Substitutions in a minibinder against citrate lyase holo-[acyl-carrier protein] synthase

Our target was citrate lyase holo-[acyl-carrier protein] synthase from Negativicutes, possibly a single domain of it, with this sequence: MDTLFSGIEITLQEVLKNKEARAALQRELLAQYKAPIISFTINMPGQVKLSPASRFLHKTGLERLKKSLEAAGLSIHAIQTVENNTGPEAFFSVAAEARLLKKIACQVEDEDEVGRLFDMDVLAMDGVPISRTTLKLPQRKCFICEQVAAVCARSRRHTSAELLAKIKQIIMAVQG

We started from this 67-residue minibinder: MKEYLKRLSDKELLEIAQDVVKAGLMPVDDAATLIQGHNTEKMPEYDYLYDKLEEAYKEYLKQEGNQ

Here is the predicted structure of the unmutated complex.
């Protein structure tokens, strides 16, 4: 295994526990700041979610999202990060309409190949995620091929090894 | 087998999913999504995940039988 992707393999129970913890934190932040949330994670295939690769991608996405929100003139109430074996996470509480935040998040996700590895979910005040379909935006593309990501995943077109190799290529291209 | 898996309790399905994930036969993210949707209104959306679980579980049982 490449050291770029080295880390602790997570269990199903750890993933399920993390999903509960994330939902709880999202509710707390909605109540505290009374503003929509951008919940940011990295689309890492396989059972190792926290690695040098995911840390690098997360740092890159944090910088890009913060810059995009600032360029739009939006006020960020808070940025909270969480790091555990289920991977790096971030939560942006932002004083803006949720639909505008979703548009910005999708632009960051769609900017380039690096962005395709970001998962920037926008929750409105009711805690419900805003979908790309609701905004009539194109579905997410697979980061290996031009197929819609959900369709590509269902067809089992790519192995975990192929996915990791592509992620390495994407990271190396960005670093230069 | 797919219809059998769909009728399982949350606990029964979780035990099977844990076994196939530990054996490396099903991606952990797919299993997590399936477990969260099982016995909910989202269950029809995840029919393809029951296909994946069925395939993984059949392979798991084959490997267990060969020991």
């Amino acid at each position: 295994m490449d050291t770029l992707f080295s880390g602790i393999e997570i269990t199903l129970q750890e993933v399920l526990k993390n999903k509960e913890a994330r939902a709880a934190l999202q509710r707390e932040l909605l109540a505290q700041y009374k503003a929509p949330i951008i919940s940011f994670t990295i689309n890492m295939p396989g059972q190792v979610k926290l690695s040098p690769a995911s840390r690098f991608l997360h740092k890159t996405g944090l910088e890009r999202l913060k810059k995009s929100l600032e360029a739009a003139g939006l006020s960020i109430h808070a940025i909270q990060t969480v790091e555990n074996n289920t991977g790096p996470e971030a939560f942006f509480s932002v004083a803006a309409e949720a639909r505008l935040l979703k548009k910005i998040a999708c632009q960051v996700e769609d900017e380039d190949e690096v962005g395709r590895l970001f998962d920037m979910d926008v929750l409105a005040m009711d805690g419900v995620p805003i979908s790309r379909t609701t905004l009539k935006l194109p579905q997410r593309k697979c980061f290996i091929c031009e197929q819609v990501a959900a369709v590509c995943a269902r067809s089992r077109r790519h192995t975990s090894a192929e996915l990791l190799a592509k992620i390495k290529q994407i990271i190396m291209a960005v670093q230069g | 087998m797919k219809e059998y898996l769909k009728r399982l309790s949350d606990k029964e399905l979780l035990e099977i999913a844990q076994d196939v994930v530990k054996a490396g036969l099903m991606p952990v993210d797919d299993a997590a999504t399936l477990i969260q949707g099982h016995n909910t209104e989202k269950m029809p959306e995840y029919d393809y995940l029951y296909d994946k679980l069925e395939e993984a579980y059949k392979e798991y049982l084959k490997q267990e039988g060969n020991q």

Every structure and every effect on binding described here came from computational prediction, and none was measured.

Let us begin with the site. The target offered a helical face carrying L12, Q13, V15, L16 and K19, loop residues Q47 and K49, and a patch made of A153, R154 and R156. In the starting model, the binder's second and third helices lay against the helical face, and the third also reached Q47 and K49. Its fourth helix met the patch around R156. A script made one substitution at a time, and each candidate was compared with the baseline, meaning the best design up to that point.

We began with I35→V, in the binder's third helix, which was predicted to be tolerated. The isoleucine had rested against target L16, whereas valine, one carbon shorter, only grazed L12 and L16. Apparently little depended on that extra reach. The starting design remained the baseline.

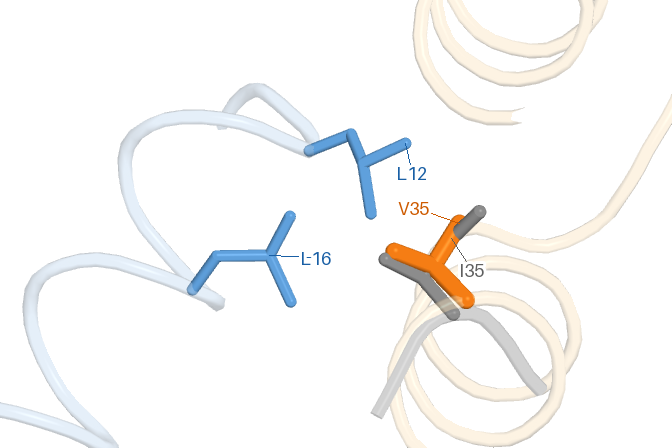
Binder I35→V beside target L12 and L16, with the old side chain in gray, the new one in orange and target residues in blue. In every panel, a dashed line is a polar contact in that particular model; a bond that most other predictions lack is treated as absent in the text.

Next came L14→M, in the binder's second helix, and it scored about level with the baseline. Leucine had contacted target L12, and the longer, more flexible methionine extended to Q13 and L16 as well. Both side chains suit a hydrophobic surface, but touching more of it brought no predicted gain, so leucine stayed.

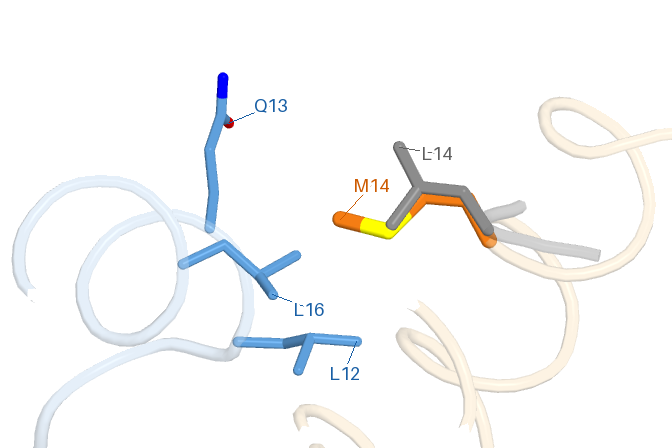
Binder L14→M with target L12, Q13 and L16.

One turn along that helix, Q18→E was also predicted to make little difference. Glutamine had leaned on target Q13. Glutamate lay against both L12 and Q13 and formed a hydrogen bond with the latter. A charged group gives up favorable contact with water to make such a bond, which may explain why the two came out even. The substitution was not kept.

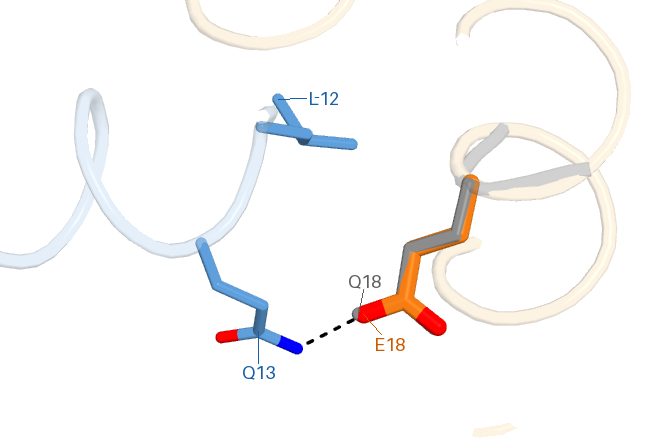
Binder Q18→E with target L12 and Q13.

In the binder's fourth helix, the candidate E55→D scored much the same as the baseline. Glutamate had formed a salt bridge with target R156, while the shorter aspartate made no lasting contact with the target. We can infer that this bridge contributed little, as is common for ion pairs open to solvent. The baseline did not change.

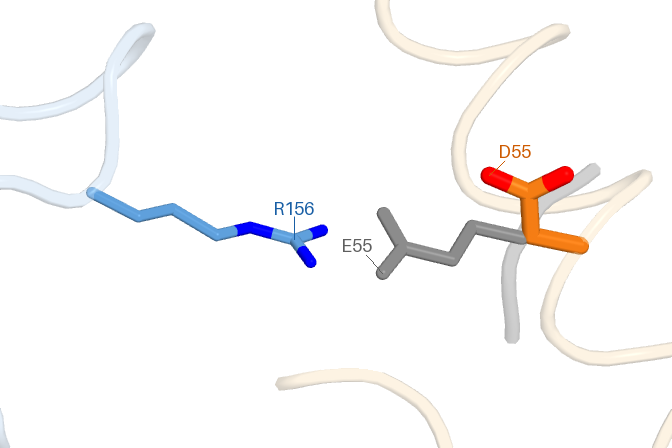
Binder E55→D with target R156.

Returning to the second helix, Q18→L was expected to give a much weaker binder. Where glutamine had contacted target Q13, leucine contacted both L12 and Q13, just as glutamate had, but it could not form a hydrogen bond. Taking the three variants together, the position seemed to prefer a polar tip beside the target's glutamine, although the branched shape of leucine could also have mattered. We kept Q18.

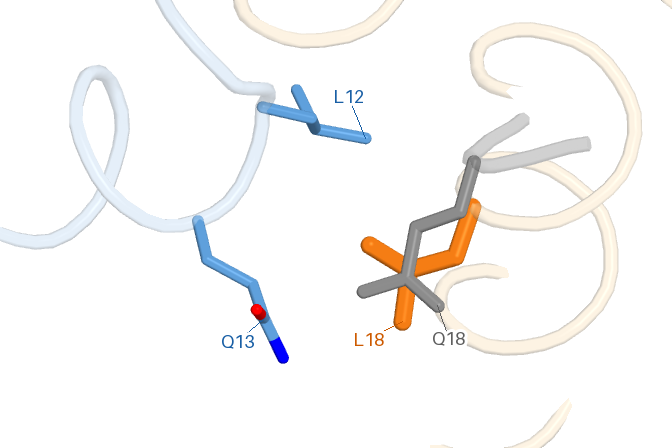
Binder Q18→L with target L12 and Q13.

A31→Y, in the binder's third helix, was predicted to be tolerated. Alanine had sat against target L12, and the far larger tyrosine reached V15 too, with a shift in the binder's pose. Binder D10 picked up target L16 and a salt bridge to K19, and binder L14 also met L16. Meanwhile, binder Q18 left target Q13, and binder V28 left V15 and Q47. These gains and losses may have roughly cancelled, and alanine was retained.

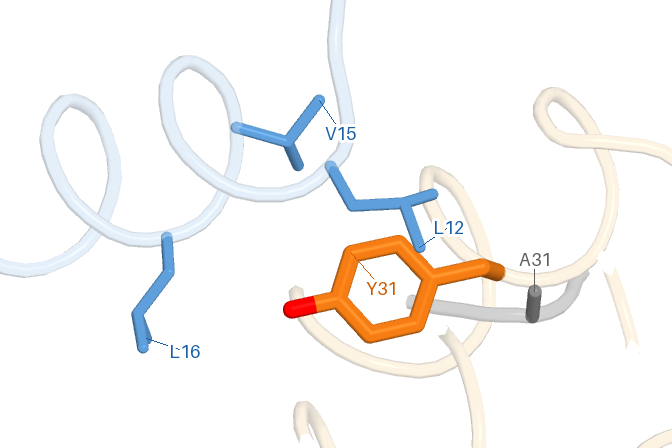
Binder A31→Y with target L12, V15 and L16.

With E45→L, in the binder's fourth helix, the candidate scored below the baseline. Neither side chain made a persistent contact with the target, so the contacts do not explain the result. Replacing a charge with a hydrophobic group might have affected the binder's own structure, but that is a guess. Glutamate stayed.

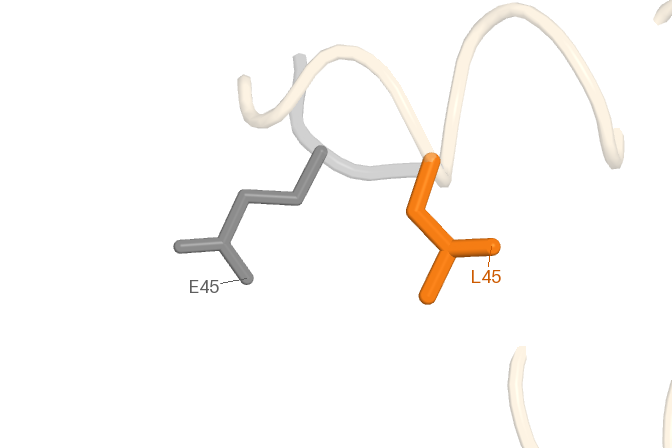
Binder E45→L, with no target residue near enough to be drawn.

Further along that helix, the charge reversal K52→D was predicted to be neutral. Lysine had hydrogen-bonded to the backbone of target A153 while lying against R156, which placed two positive charges close together. Aspartate gave up the backbone bond and formed a salt bridge with R156. One favorable interaction seemed to have replaced another, and we continued with the starting design.

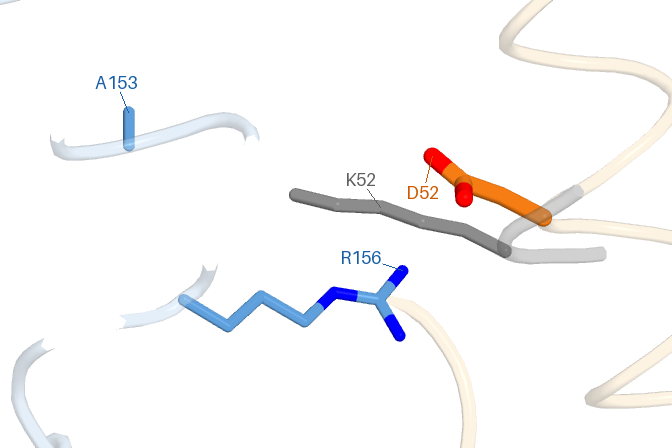
Binder K52→D with target A153 and R156.

V21→I, in the binder's second helix, was predicted to be severely damaging. Valine had only brushed target Q47. With isoleucine, the prediction no longer placed the binder on the target with confidence, so there were no reliable new contacts to read. The position may have had no room for an extra carbon, though that remains uncertain. Valine was kept.

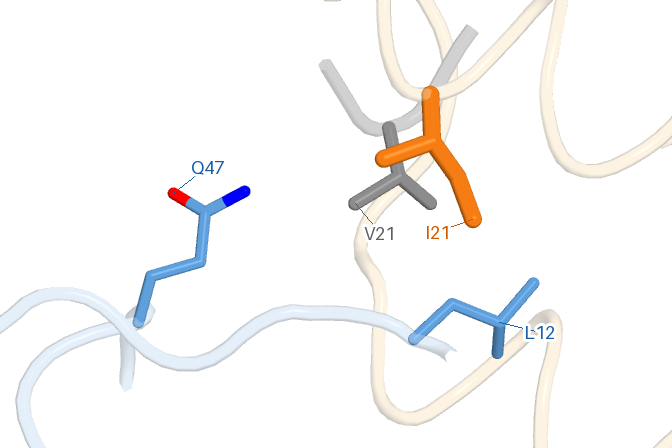
Binder V21→I with target L12 and Q47.

In the same helix, A17→L scored far above the baseline. Alanine had made only glancing contact with target L12, and the same was true of leucine, so direct contact does not account for the gain. The pose did move, however. Binder D10 came against target L16 and formed a salt bridge with K19, and binder L14 reached Q13. Binder Q18 lost target Q13, binder V28 lost V15, and binder Q36 lost K19.

The larger side chain may have altered how the binder's helices sat together and met the target. The new D10 contacts were unlikely to be the whole explanation, since they had also appeared with A31→Y without a predicted benefit. This candidate became the baseline.

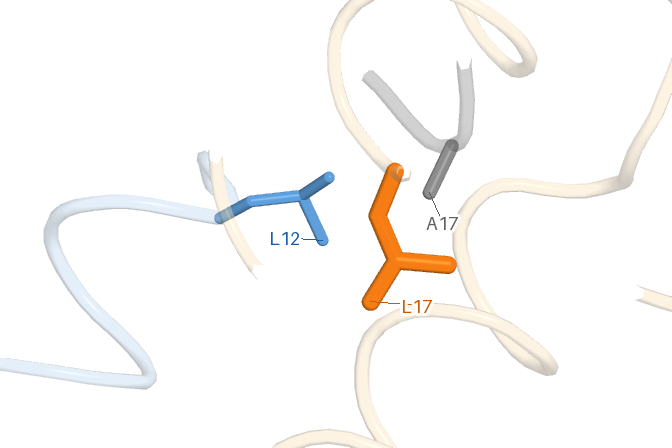
Binder A17→L with target L12.

On that background, V28→F in the binder's third helix was predicted to be advantageous. Valine had contacted target L12 and Q47, and phenylalanine kept both while spreading onto I10 and T11. Elsewhere, binder V21 met target L12, binder P27 met R156, and binder D29 moved its packing from target G46 to P45. A broad aromatic ring plausibly covered nonpolar surface that valine could not reach. The baseline now carried both A17→L and V28→F.

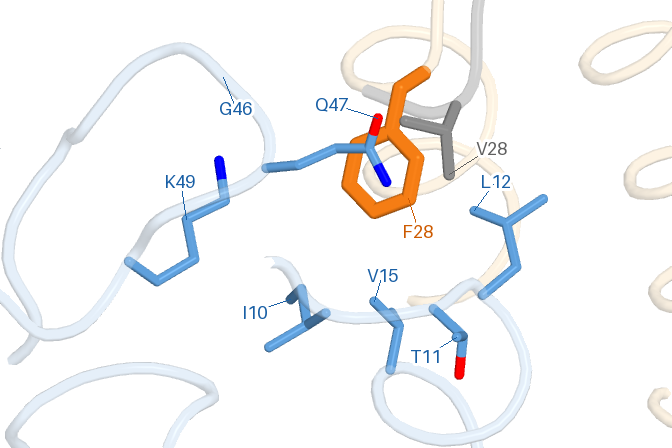
Binder V28→F with target I10, T11, L12, V15, G46, Q47 and K49.

D10→N, in the binder's second helix, scored on a par with this baseline. Aspartate had rested on target L16 and paired with K19. Asparagine, similar in shape but uncharged, preserved the L16 contact and lost the salt bridge. This suggested again that the bridge to K19 was dispensable. The substitution was not carried forward.

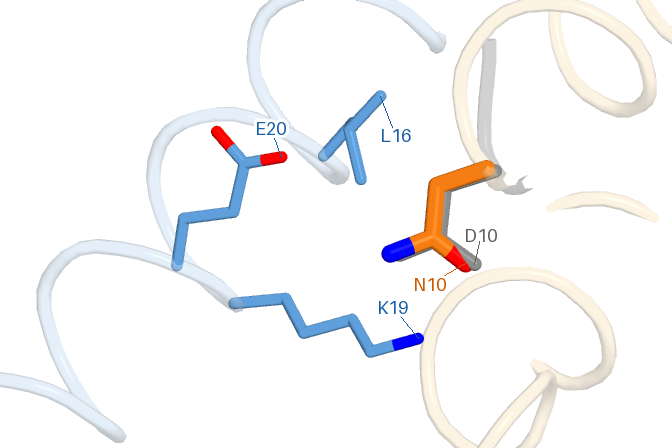
Binder D10→N with target L16, K19 and E20.

We then saw I35→V on the current baseline, where it was again predicted to be tolerated. Binder I35 by now touched target L12, V15 and L16, and its backbone hydrogen-bonded to K19. Valine lost L12 but kept the rest, including the hydrogen bond, which did not involve its side chain. Either branched hydrophobic residue seemed adequate, and isoleucine stayed.

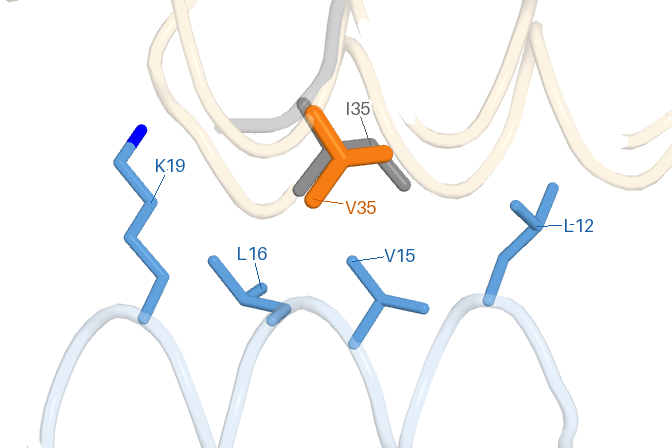
Binder I35→V with target L12, V15, L16 and K19.

A31→Y also came up again, and this candidate was expected to be a far weaker binder than the baseline. Tyrosine contacted only target L12, as alanine had, while binder Q18 lost target L12 and binder K42 lost target P129. In the starting design, the ring had been accommodated with a change of pose. With L17 and F28 in the binder, there may no longer have been room for that adjustment, though we cannot say whether one or both were responsible. Alanine was retained.

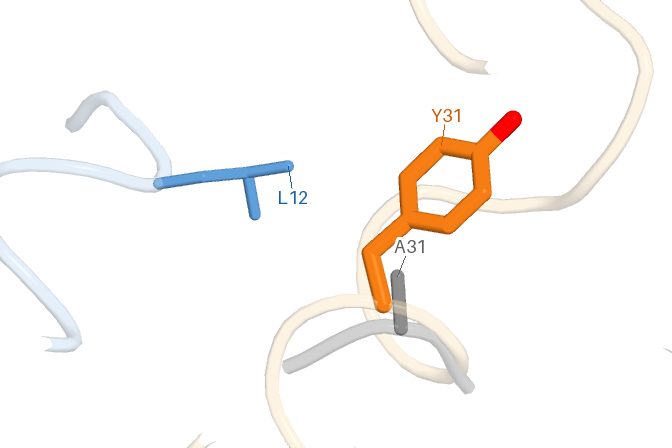
Binder A31→Y with target L12.

D29→N, in the binder's third helix, was predicted to be damaging. Aspartate had lain against target P45, hydrogen-bonded to the backbone of G46 and formed a salt bridge with K49. Asparagine merely rested against G46. The carboxylate probably suited this loop because it could engage a backbone NH and a lysine at once, although the contacts were lost together and their shares cannot be separated. We kept D29.

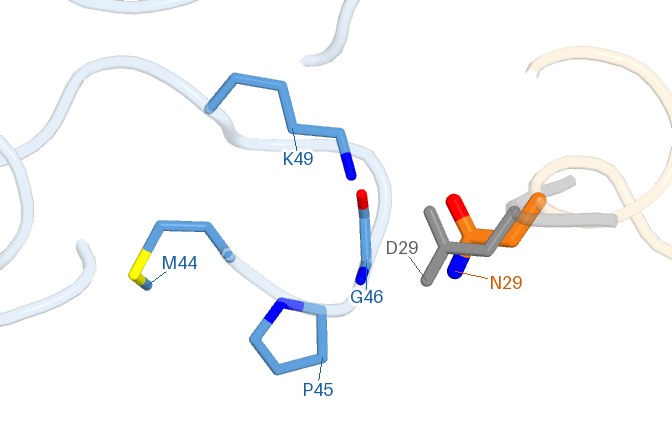
Binder D29→N with target M44, P45, G46 and K49.

The best design overall therefore carried A17→L and V28→F. It scored far above the starting design, and its interface was predicted with confidence.

Its sequence was: MKEYLKRLSDKELLEILQDVVKAGLMPFDDAATLIQGHNTEKMPEYDYLYDKLEEAYKEYLKQEGNQ

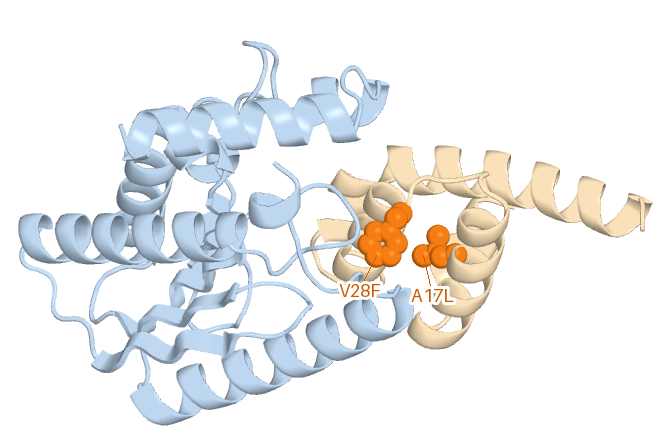
The final complex, with the target in pale blue, the binder in pale orange and the side chains that differ from the start as orange spheres.

So what did this target want from a binder? The predictions favored hydrophobic coverage of target L12, V15 and L16, supplied by binder L14, V21, F28, A31, A32 and I35. They favored phenylalanine at binder position 28, reaching target I10 and T11, and leucine at 17, which apparently acted indirectly. Methionine at 14 and valine at 35 were acceptable alternatives.

Among the binder's polar positions, the predictions favored aspartate at 29, facing target G46 and K49, and, in the starting design, glutamine or glutamate at 18. The salt bridges from binder D10 and E55 appeared expendable, and binder position 52 accepted either charge. Binder E41, K42 and Y48 also contacted the target in the final model, but were never varied.

The binder changes to avoid, according to the predictions, were leucine at 18 or 45, isoleucine at 21, asparagine at 29, and tyrosine at 31 once L17 and F28 were in place.